Mutating a minibinder against an ester cyclase

The target is an ester cyclase from Actinomycetota.

Target sequence: MSDTSPLATNRVAAPVDVVTRFLNDVINGGDFGLIDELWAADMAWHGGSLGEYHGREQWKAINTHAATAFSDMHLTVHDIVAEAEKVAVRFTNSGRHTGPFMGVPATGKQVEWLGIGIYTVRAGKIVDAWFGEDMLGLLLALGAITLPTATA

Starting binder: SKELRQAIEKLIKMMAEQAEFLIKKMAEAGSPLAKELKAKYEDYLAKIDDLLENLPADDETDEALLKEIFKFGLDILKLKKAFKKEMKRRQ

Backbone model:
């Protein structure tokens, strides 16, 4: 079989496809080696449960740490909206808190917390991502913090 | 940068907490994985100590530290998964 066609559909991956691969294969599938393929070396990560980070190697180290603190981690995608190089994702993270995380000893609790992320994809790689995640909800669920009493 | 080095040092501390917790849980269960993870943890610590003690505090050293942290993180995840599978088989 000969493949000499210039009509091959293998072009730079669409932004939504890059982000979808990251969520499915890395976050849900645990293939953290794919980060080198999916993220730019000088990427930026802003906000969310992982904070503010610059550079793919820093991101990789931090992401694997977060992954070690929970069992059965799963990111459920609720919405994806894409426009040009931007991809917005509304999601829920879930997992059981079975290892130390951010100074909180393992609680054994099953937790869920929502988030929104906006990714910028260029030349088939994610170069930038901004997140808002419900960290208050997570910390409350873990018993790490309590809300002030609303009445006396 | 100074900010990056501080973040790396925090990660090293957090990874140590994760590793020690998991080794303890494996040992309490009588799992042979405790020895395997402990060996990888000791090798990781030796590599981290060498980089911190014997190389200048520059970007190249910081990148090497992050790579070692990542590699060990993968070891933890792999052995944690194996431990979970072992515990299921016992029940």
């Amino acid at each position: 079989m000969s493949d000499t066609s210039p009509l091959a559909t293998n072009r730079v991956a669409a932004p939504v496809d890059v982000v979808t691969r990251f969520l499915n294969d890395v976050i849900n599938g645990g293939d953290f080696g794919l980060i080198d393929e999916l993220w730019a070396a000088d990427m930026a990560w802003h906000g969310g449960s992982l904070g503010e980070y610059h550079g793919r190697e820093q991101w990789k180290a931090i992401n694997t740490h977060a992954a070690t603190a929970f069992s059965d981690m799963h990111l459920t995608v609720h919405d994806i909206v894409a426009e040009a190089e931007k991809v917005a994702v509304r999601f829920t993270n879930s997992g059981r808190h079975t290892g130390p995380f951010m100074g909180v000893p393992a609680t054994g609790k099953q937790v869920e917390w929502l988030g929104i992320g906006i990714y910028t994809v260029r030349a088939g790689k994610i170069v930038d991502a901004w997140f808002g995640e419900d960290m208050l909800g997570l910390l409350l669920a873990l018993g790490a913090i309590t809300l002030p009493t609303a009445t006396a | 940068s100074k900010e990056l080095r501080q973040a790396i040092e925090k990660l090293i501390k957090m990874m140590a907490e994760q590793a020690e917790f998991l080794i303890k849980k494996m040992a309490e269960a009588g799992s042979p994985l405790a020895k395997e993870l402990k060996a990888k943890y000791e090798d990781y610590l030796a590599k981290i100590d060498d980089l911190l003690e014997n190389l200048p505090a520059d970007d190249e050293t910081d990148e090497a530290l992050l790579k070692e942290i990542f590699k060990f993180g993968l070891d933890i995840l792999k052995l944690k998964k194996a431990f979970k599978k072992e515990m299921k088989r016992r029940q």

All structures and binding outcomes here are computational estimates, and none has been measured.

The first mutant carries Phe21→His and Leu52→Lys. Binder Phe21 lies against target Gly99, Pro100 and Ala106, while Leu52 has no lasting target contact. Predicted binding improves, so this mutant becomes the parent, the best design so far and the base for further mutations. His21 keeps Pro100 and hydrogen-bonds to the backbone of target Thr98, suggesting that a polar ring suits this loop. Lys52 makes no lasting contact either, but may share the credit.

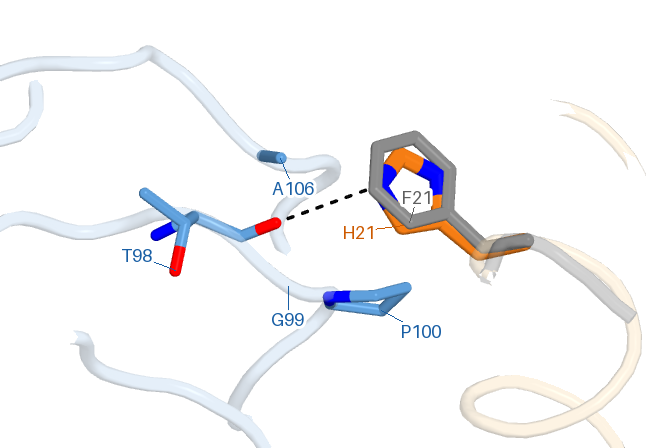
Phe21→His, with the old side chain gray, the new one orange, and target Thr98, Gly99, Pro100 and Ala106 blue. Here and below, any dashes link polar atoms that lie close in one sampled model; a bond that most other predictions lack is treated as absent in the text.

Next come Glu17→Trp, Gln18→Met and Leu66→Gln. Binder Glu17 grazes target Pro100, Gln18 touches His65, Thr68 and Pro100 and hydrogen-bonds to the proline's backbone, and Leu66 rests on Glu57 and Gln58. By the model, this mutant is much less likely to bind. It has no reliable placement on the target, so its contacts cannot identify a cause.

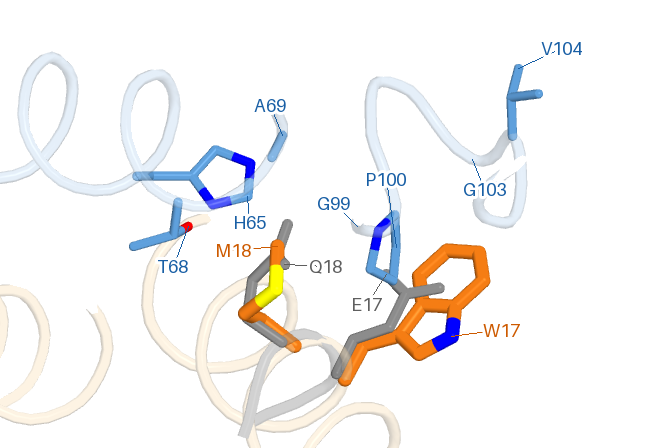
Gln18→Met and Glu17→Trp near target His65, Thr68 and Pro100.

Glu17→Leu, Leu66→Asp and Ile76→Ala alter the binder's contacts with target Pro100, Glu57 and Gln58, and Thr68, respectively. The combination is predicted to be very damaging, and no credible complex emerges. Asp66 would put a negative charge beside target Glu57, and Ala76 would offer less nonpolar surface. Either could contribute.

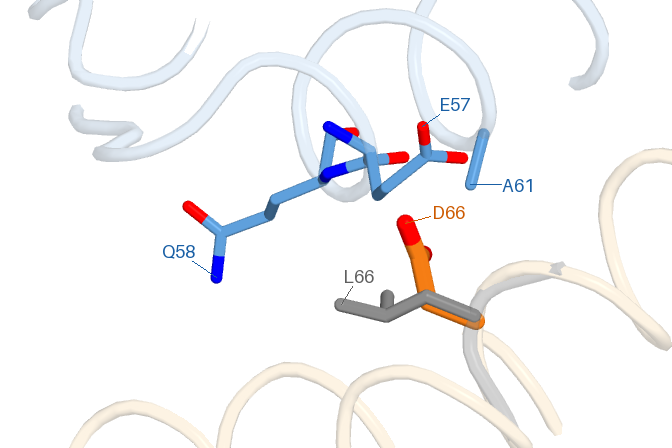
Leu66→Asp, overlaid on the parent's pose, by target Glu57, Gln58 and Ala61.

In the binder's third helix, Lys67→Asn is paired with Lys80→Phe. Lys67 touches target Glu57, and Lys80 hydrogen-bonds to Thr98 and the Thr68 backbone. Predicted affinity decreases sharply, with no dependable binding arrangement. A phenyl ring cannot donate lysine's hydrogen bonds, and Asn67 removes a positive charge near Glu57, so both mutations are suspects.

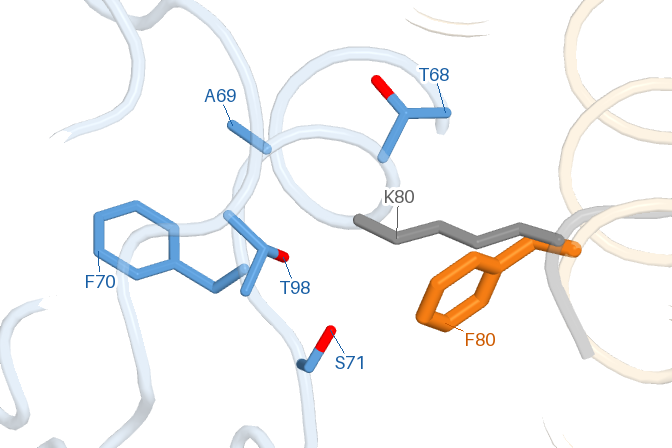
Lys80→Phe, overlaid on the parent's pose, near target Thr68, Phe70 and Thr98.

Ala7→Gln, Met14→Leu and Tyr41→Lys arrive together. Binder Ala7 only brushes target Gln58, Met14 leans on His65, and Tyr41 has no consistent target contact. The set is predicted to be advantageous and becomes the parent. Gln7 reaches far enough to hydrogen-bond to target Gln58 and the Glu52 backbone. Binder Leu14 retains His65, Leu11 also touches it, and Lys41 stays out of contact. The new hydrogen bonds are a plausible explanation, though Gln7 is not tested alone.

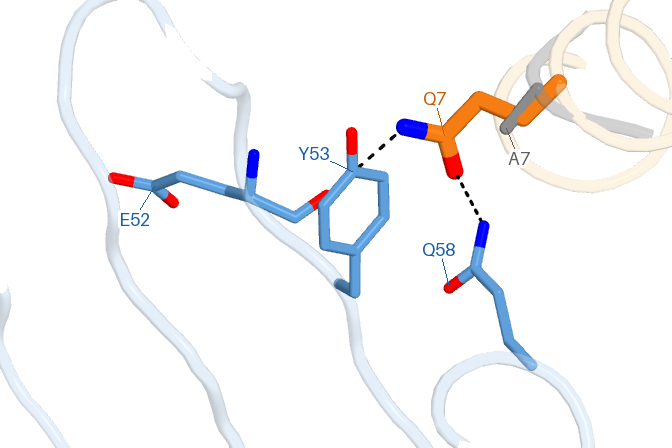
Ala7→Gln beside target Glu52, Tyr53 and Gln58.

Lys80→Gln replaces a binder side chain that, in this parent, hydrogen-bonds to the backbone of target Thr68 and Phe70. Predicted binding is essentially unchanged, and the parent stays. Gln80 keeps the bond to Thr68, suggesting that a neutral donor can stand in for the charged one.

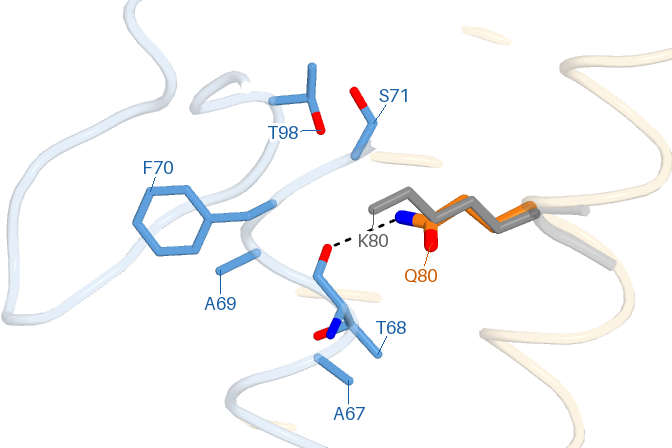
Lys80→Gln near target Thr68, Phe70 and Ser71.

Met15→Tyr and Gln18→Phe put rings on the binder's first helix. Met15 touches target His65, while Gln18 contacts His65 and hydrogen-bonds to Thr68 and the Pro100 backbone. Predicted binding is greatly reduced. The model cannot place this mutant with confidence, perhaps because the rings crowd the surface around His65.

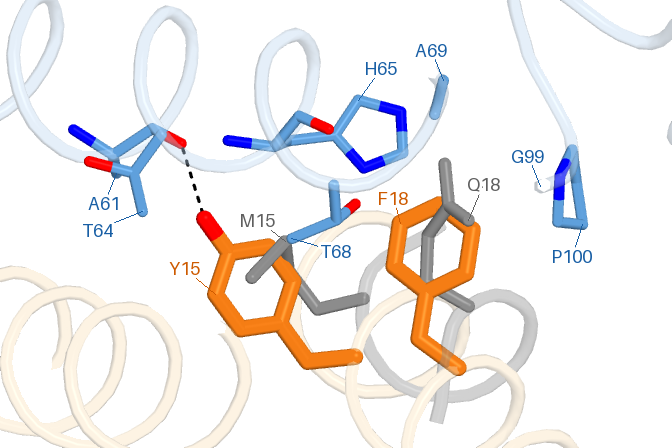
Gln18→Phe and Met15→Tyr around target His65, Thr68 and Pro100.

Leu74→Phe enlarges a binder residue that sits against target Phe32 and Thr64. On its own, it causes a steep decrease in predicted affinity. Phe74 still meets Phe32, but both it and binder Leu77 lose Thr64, while Leu4 picks up target Gln58. The rigid ring probably disturbs the fit, so shape seems to matter as well as hydrophobicity.

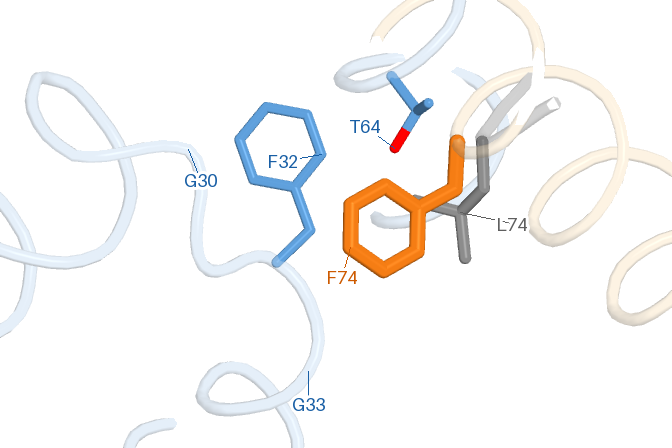
Leu74→Phe beside target Phe32 and Thr64.

Leu14→Met restores the starting residue against target His65, while Leu77→Phe changes a binder residue nestled among target Phe32, Thr64, Ala67 and Thr68. The model makes this mutant far less likely to bind. Met14 keeps His65, but binder Gln18 loses it. Phe77 holds Phe32 and Ala67 and gains Gly30, giving up both threonines. Since earlier parents carried Met14, the ring is the likelier cause.

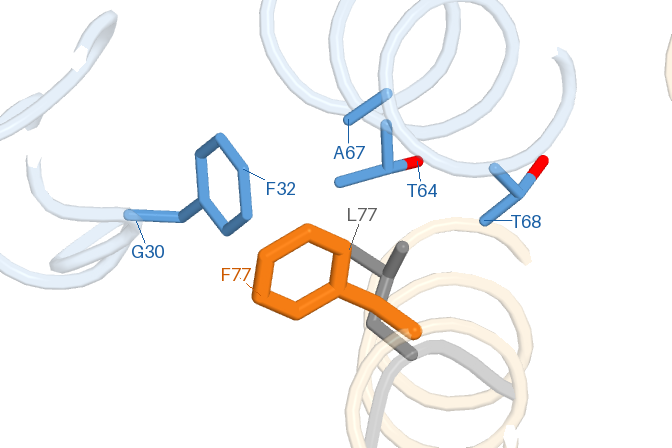
Leu77→Phe among target Gly30, Phe32, Thr64, Ala67 and Thr68.

Phe70→Met joins Leu77→Ser in the next mutant. Binder Phe70 covers target Phe32, Lys60, Ala61 and Thr64, adjoining the patch under Leu77. Predicted binding falls heavily, and no convincing complex forms. Losing a broad ring while making leucine small and polar probably weakens the hydrophobic center of the interface.

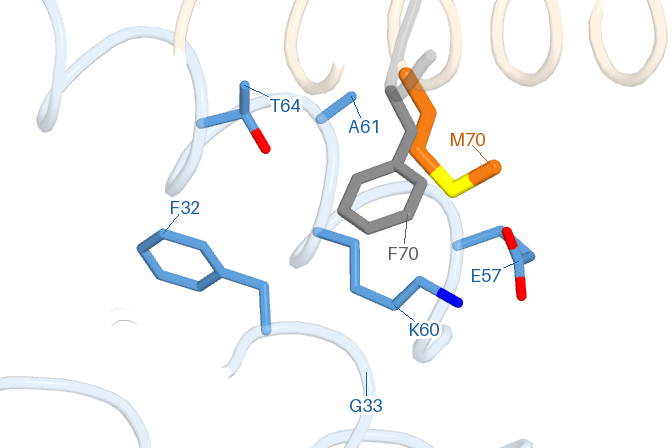
Phe70→Met near target Phe32, Lys60, Ala61 and Thr64.

Another mutant combines Leu4→His, Leu14→Tyr and Leu77→Tyr. These binder leucines respectively skim target Gln58, touch His65 and fill the patch beside Phe32. The mutations are predicted to be severely damaging, leaving the binder's placement uncertain. Position 77 may need leucine's size and shape, although every replacement there comes with other mutations.

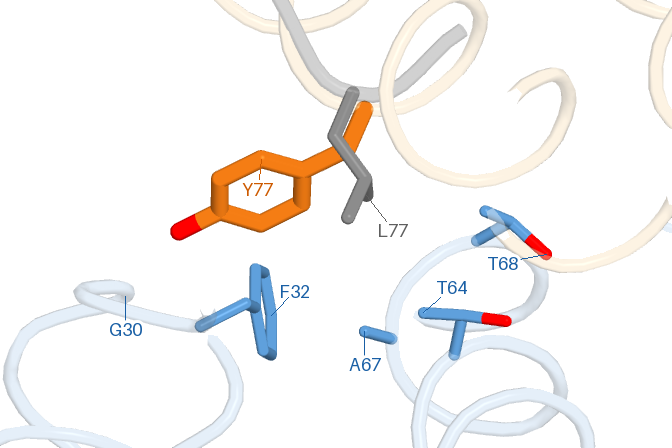
Leu77→Tyr near target Phe32, Thr64, Ala67 and Thr68.

Gln18→Ala trims away the binder side chain that touches target His65 and hydrogen-bonds to Thr68 and Pro100. Predicted affinity increases, and this mutant becomes the parent. Ala18 makes only faint contact with His65 and Thr68, so the contacts do not explain the gain. Alanine may favor the helix or relieve crowding, which would fit the poor predictions for mutants carrying Met18 or Phe18.

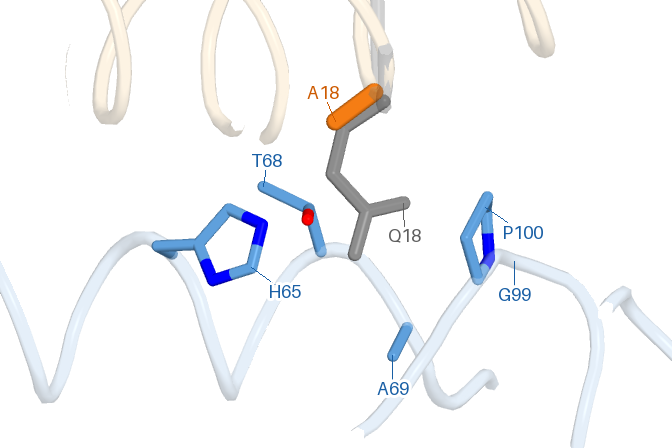
Gln18→Ala near target His65, Thr68 and Pro100.

Met15→Ser and Leu66→Lys change the binder residues resting on target His65 and on Glu57 and Gln58, respectively. Predicted binding is strongly reduced. Ser15 hardly reaches His65, and binder Leu11 loses target Ala61. Lys66 keeps leucine's partners but shows no salt bridge to Glu57. Lost nonpolar contact at either position may be responsible.

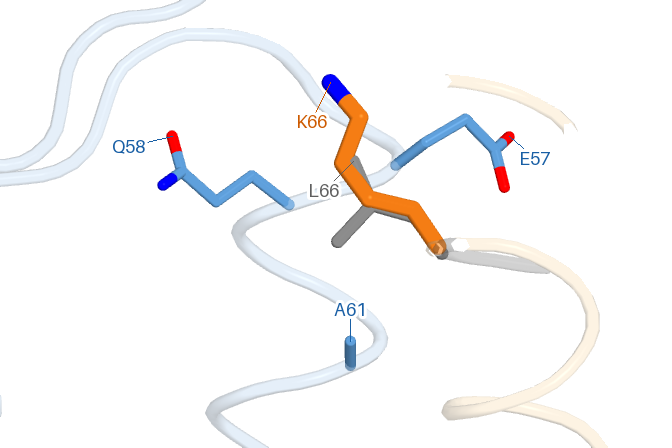
Leu66→Lys beside target Glu57, Gln58 and Ala61.

His21→Tyr, Leu66→Met and Phe70→Val are tried together. Binder His21 hydrogen-bonds to the target's Thr98 backbone, Leu66 meets Glu57 and Gln58, and Phe70 lies over Phe32, Lys60 and Thr64. This mutant is much less likely to bind, by the model. Tyr21 spreads across the loop without the hydrogen bond, Met66 adds Ala61, and Val70 loses Phe32 and Thr64. Binder Leu11 and Ile69 also lose contacts. The added surface apparently cannot replace the lost interactions.

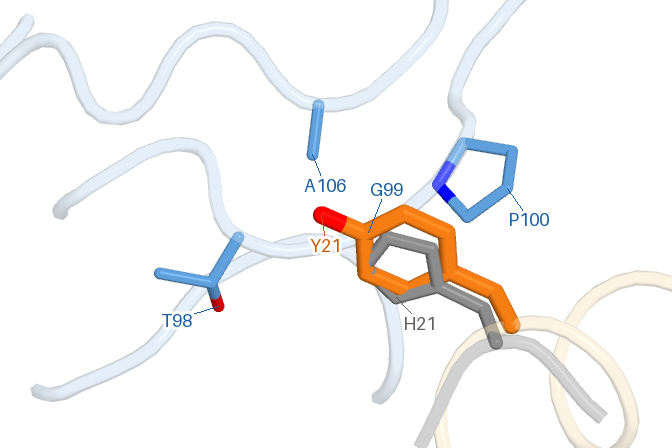
His21→Tyr by target Thr98, Gly99, Pro100 and Ala106.

The next mutant has Leu4→Glu, Leu14→Asn and Glu63→Gln. Binder Leu4 is at the fringe of target Gln58, Leu14 touches His65 and hydrogen-bonds to it through its own backbone, and Glu63 sits near the similarly charged Glu57. The set is predicted to be tolerated, without gain, so the parent stays. Glu4 has no lasting contact, Asn14 preserves both His65 interactions, and Gln63 touches Glu57 without the like charge. These positions may be permissive, or their effects may cancel.

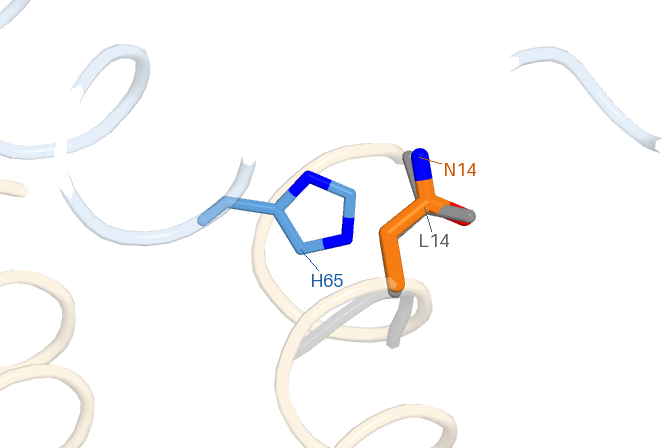
Leu14→Asn beside target His65.

Leu11→Pro alters a binder residue that contacts target Ala61, Ile62 and His65. Predicted affinity drops markedly. Pro11 retains only Ile62, and because proline lacks a backbone amide hydrogen, it probably also disrupts the helix.

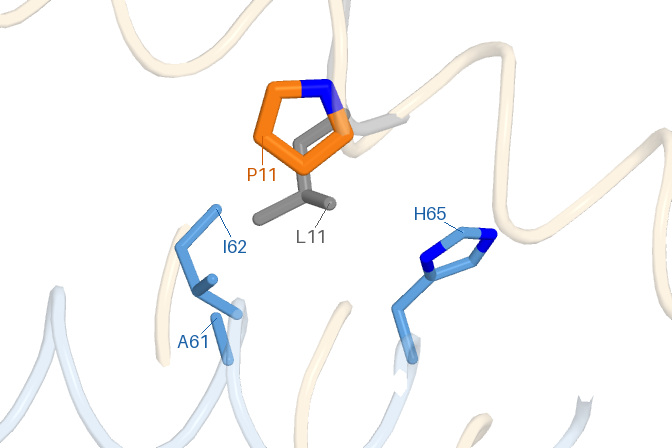
Leu11→Pro near target Ala61, Ile62 and His65.

The best design is the Gln18→Ala mutant, which also carries Ala7→Gln, Met14→Leu, Phe21→His, Tyr41→Lys and Leu52→Lys. Its interface is confidently modelled, and its predicted binding is far better than the starting binder's.

Final binder: SKELRQQIEKLIKLMAEAAEHLIKKMAEAGSPLAKELKAKKEDYLAKIDDLKENLPADDETDEALLKEIFKFGLDILKLKKAFKKEMKRRQ

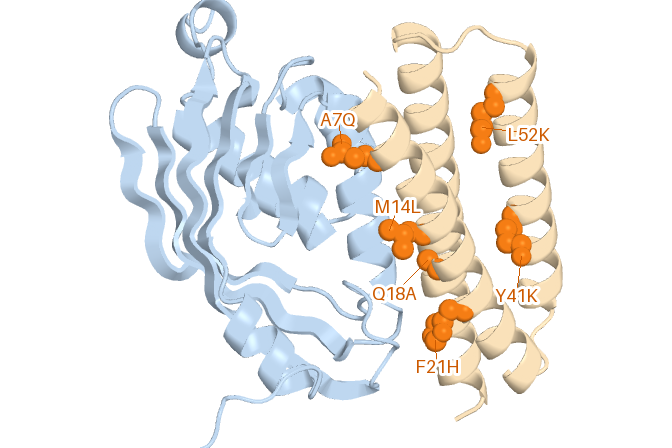
The final complex, with the target pale blue, the binder pale orange, and side chains that differ from the start as orange spheres.

The predictions favor a closely fitted nonpolar center: binder Phe70, Leu74 and Leu77 around target Phe32, Leu11 and Met15 by His65, and Leu66 against Glu57 and Gln58. Around it they favor hydrogen-bonding side chains, with binder Gln7 reaching target Gln58, His21 reaching the Thr98 backbone, and lysine or glutamine at position 80 reaching the Thr68 backbone. Binder Lys84 keeps a salt bridge to target Asp72, though its value is untested. Binder position 18 does best with small alanine, while positions 4, 14 and 63 appear to accept some polar replacements.

The clearest things to avoid are phenylalanine at binder position 74 and proline at 11. Evidence from combined mutations also argues, less firmly, against rings at 15, 18 and 77, smaller side chains at 15, 70 and 77, and polar or charged ones at 66.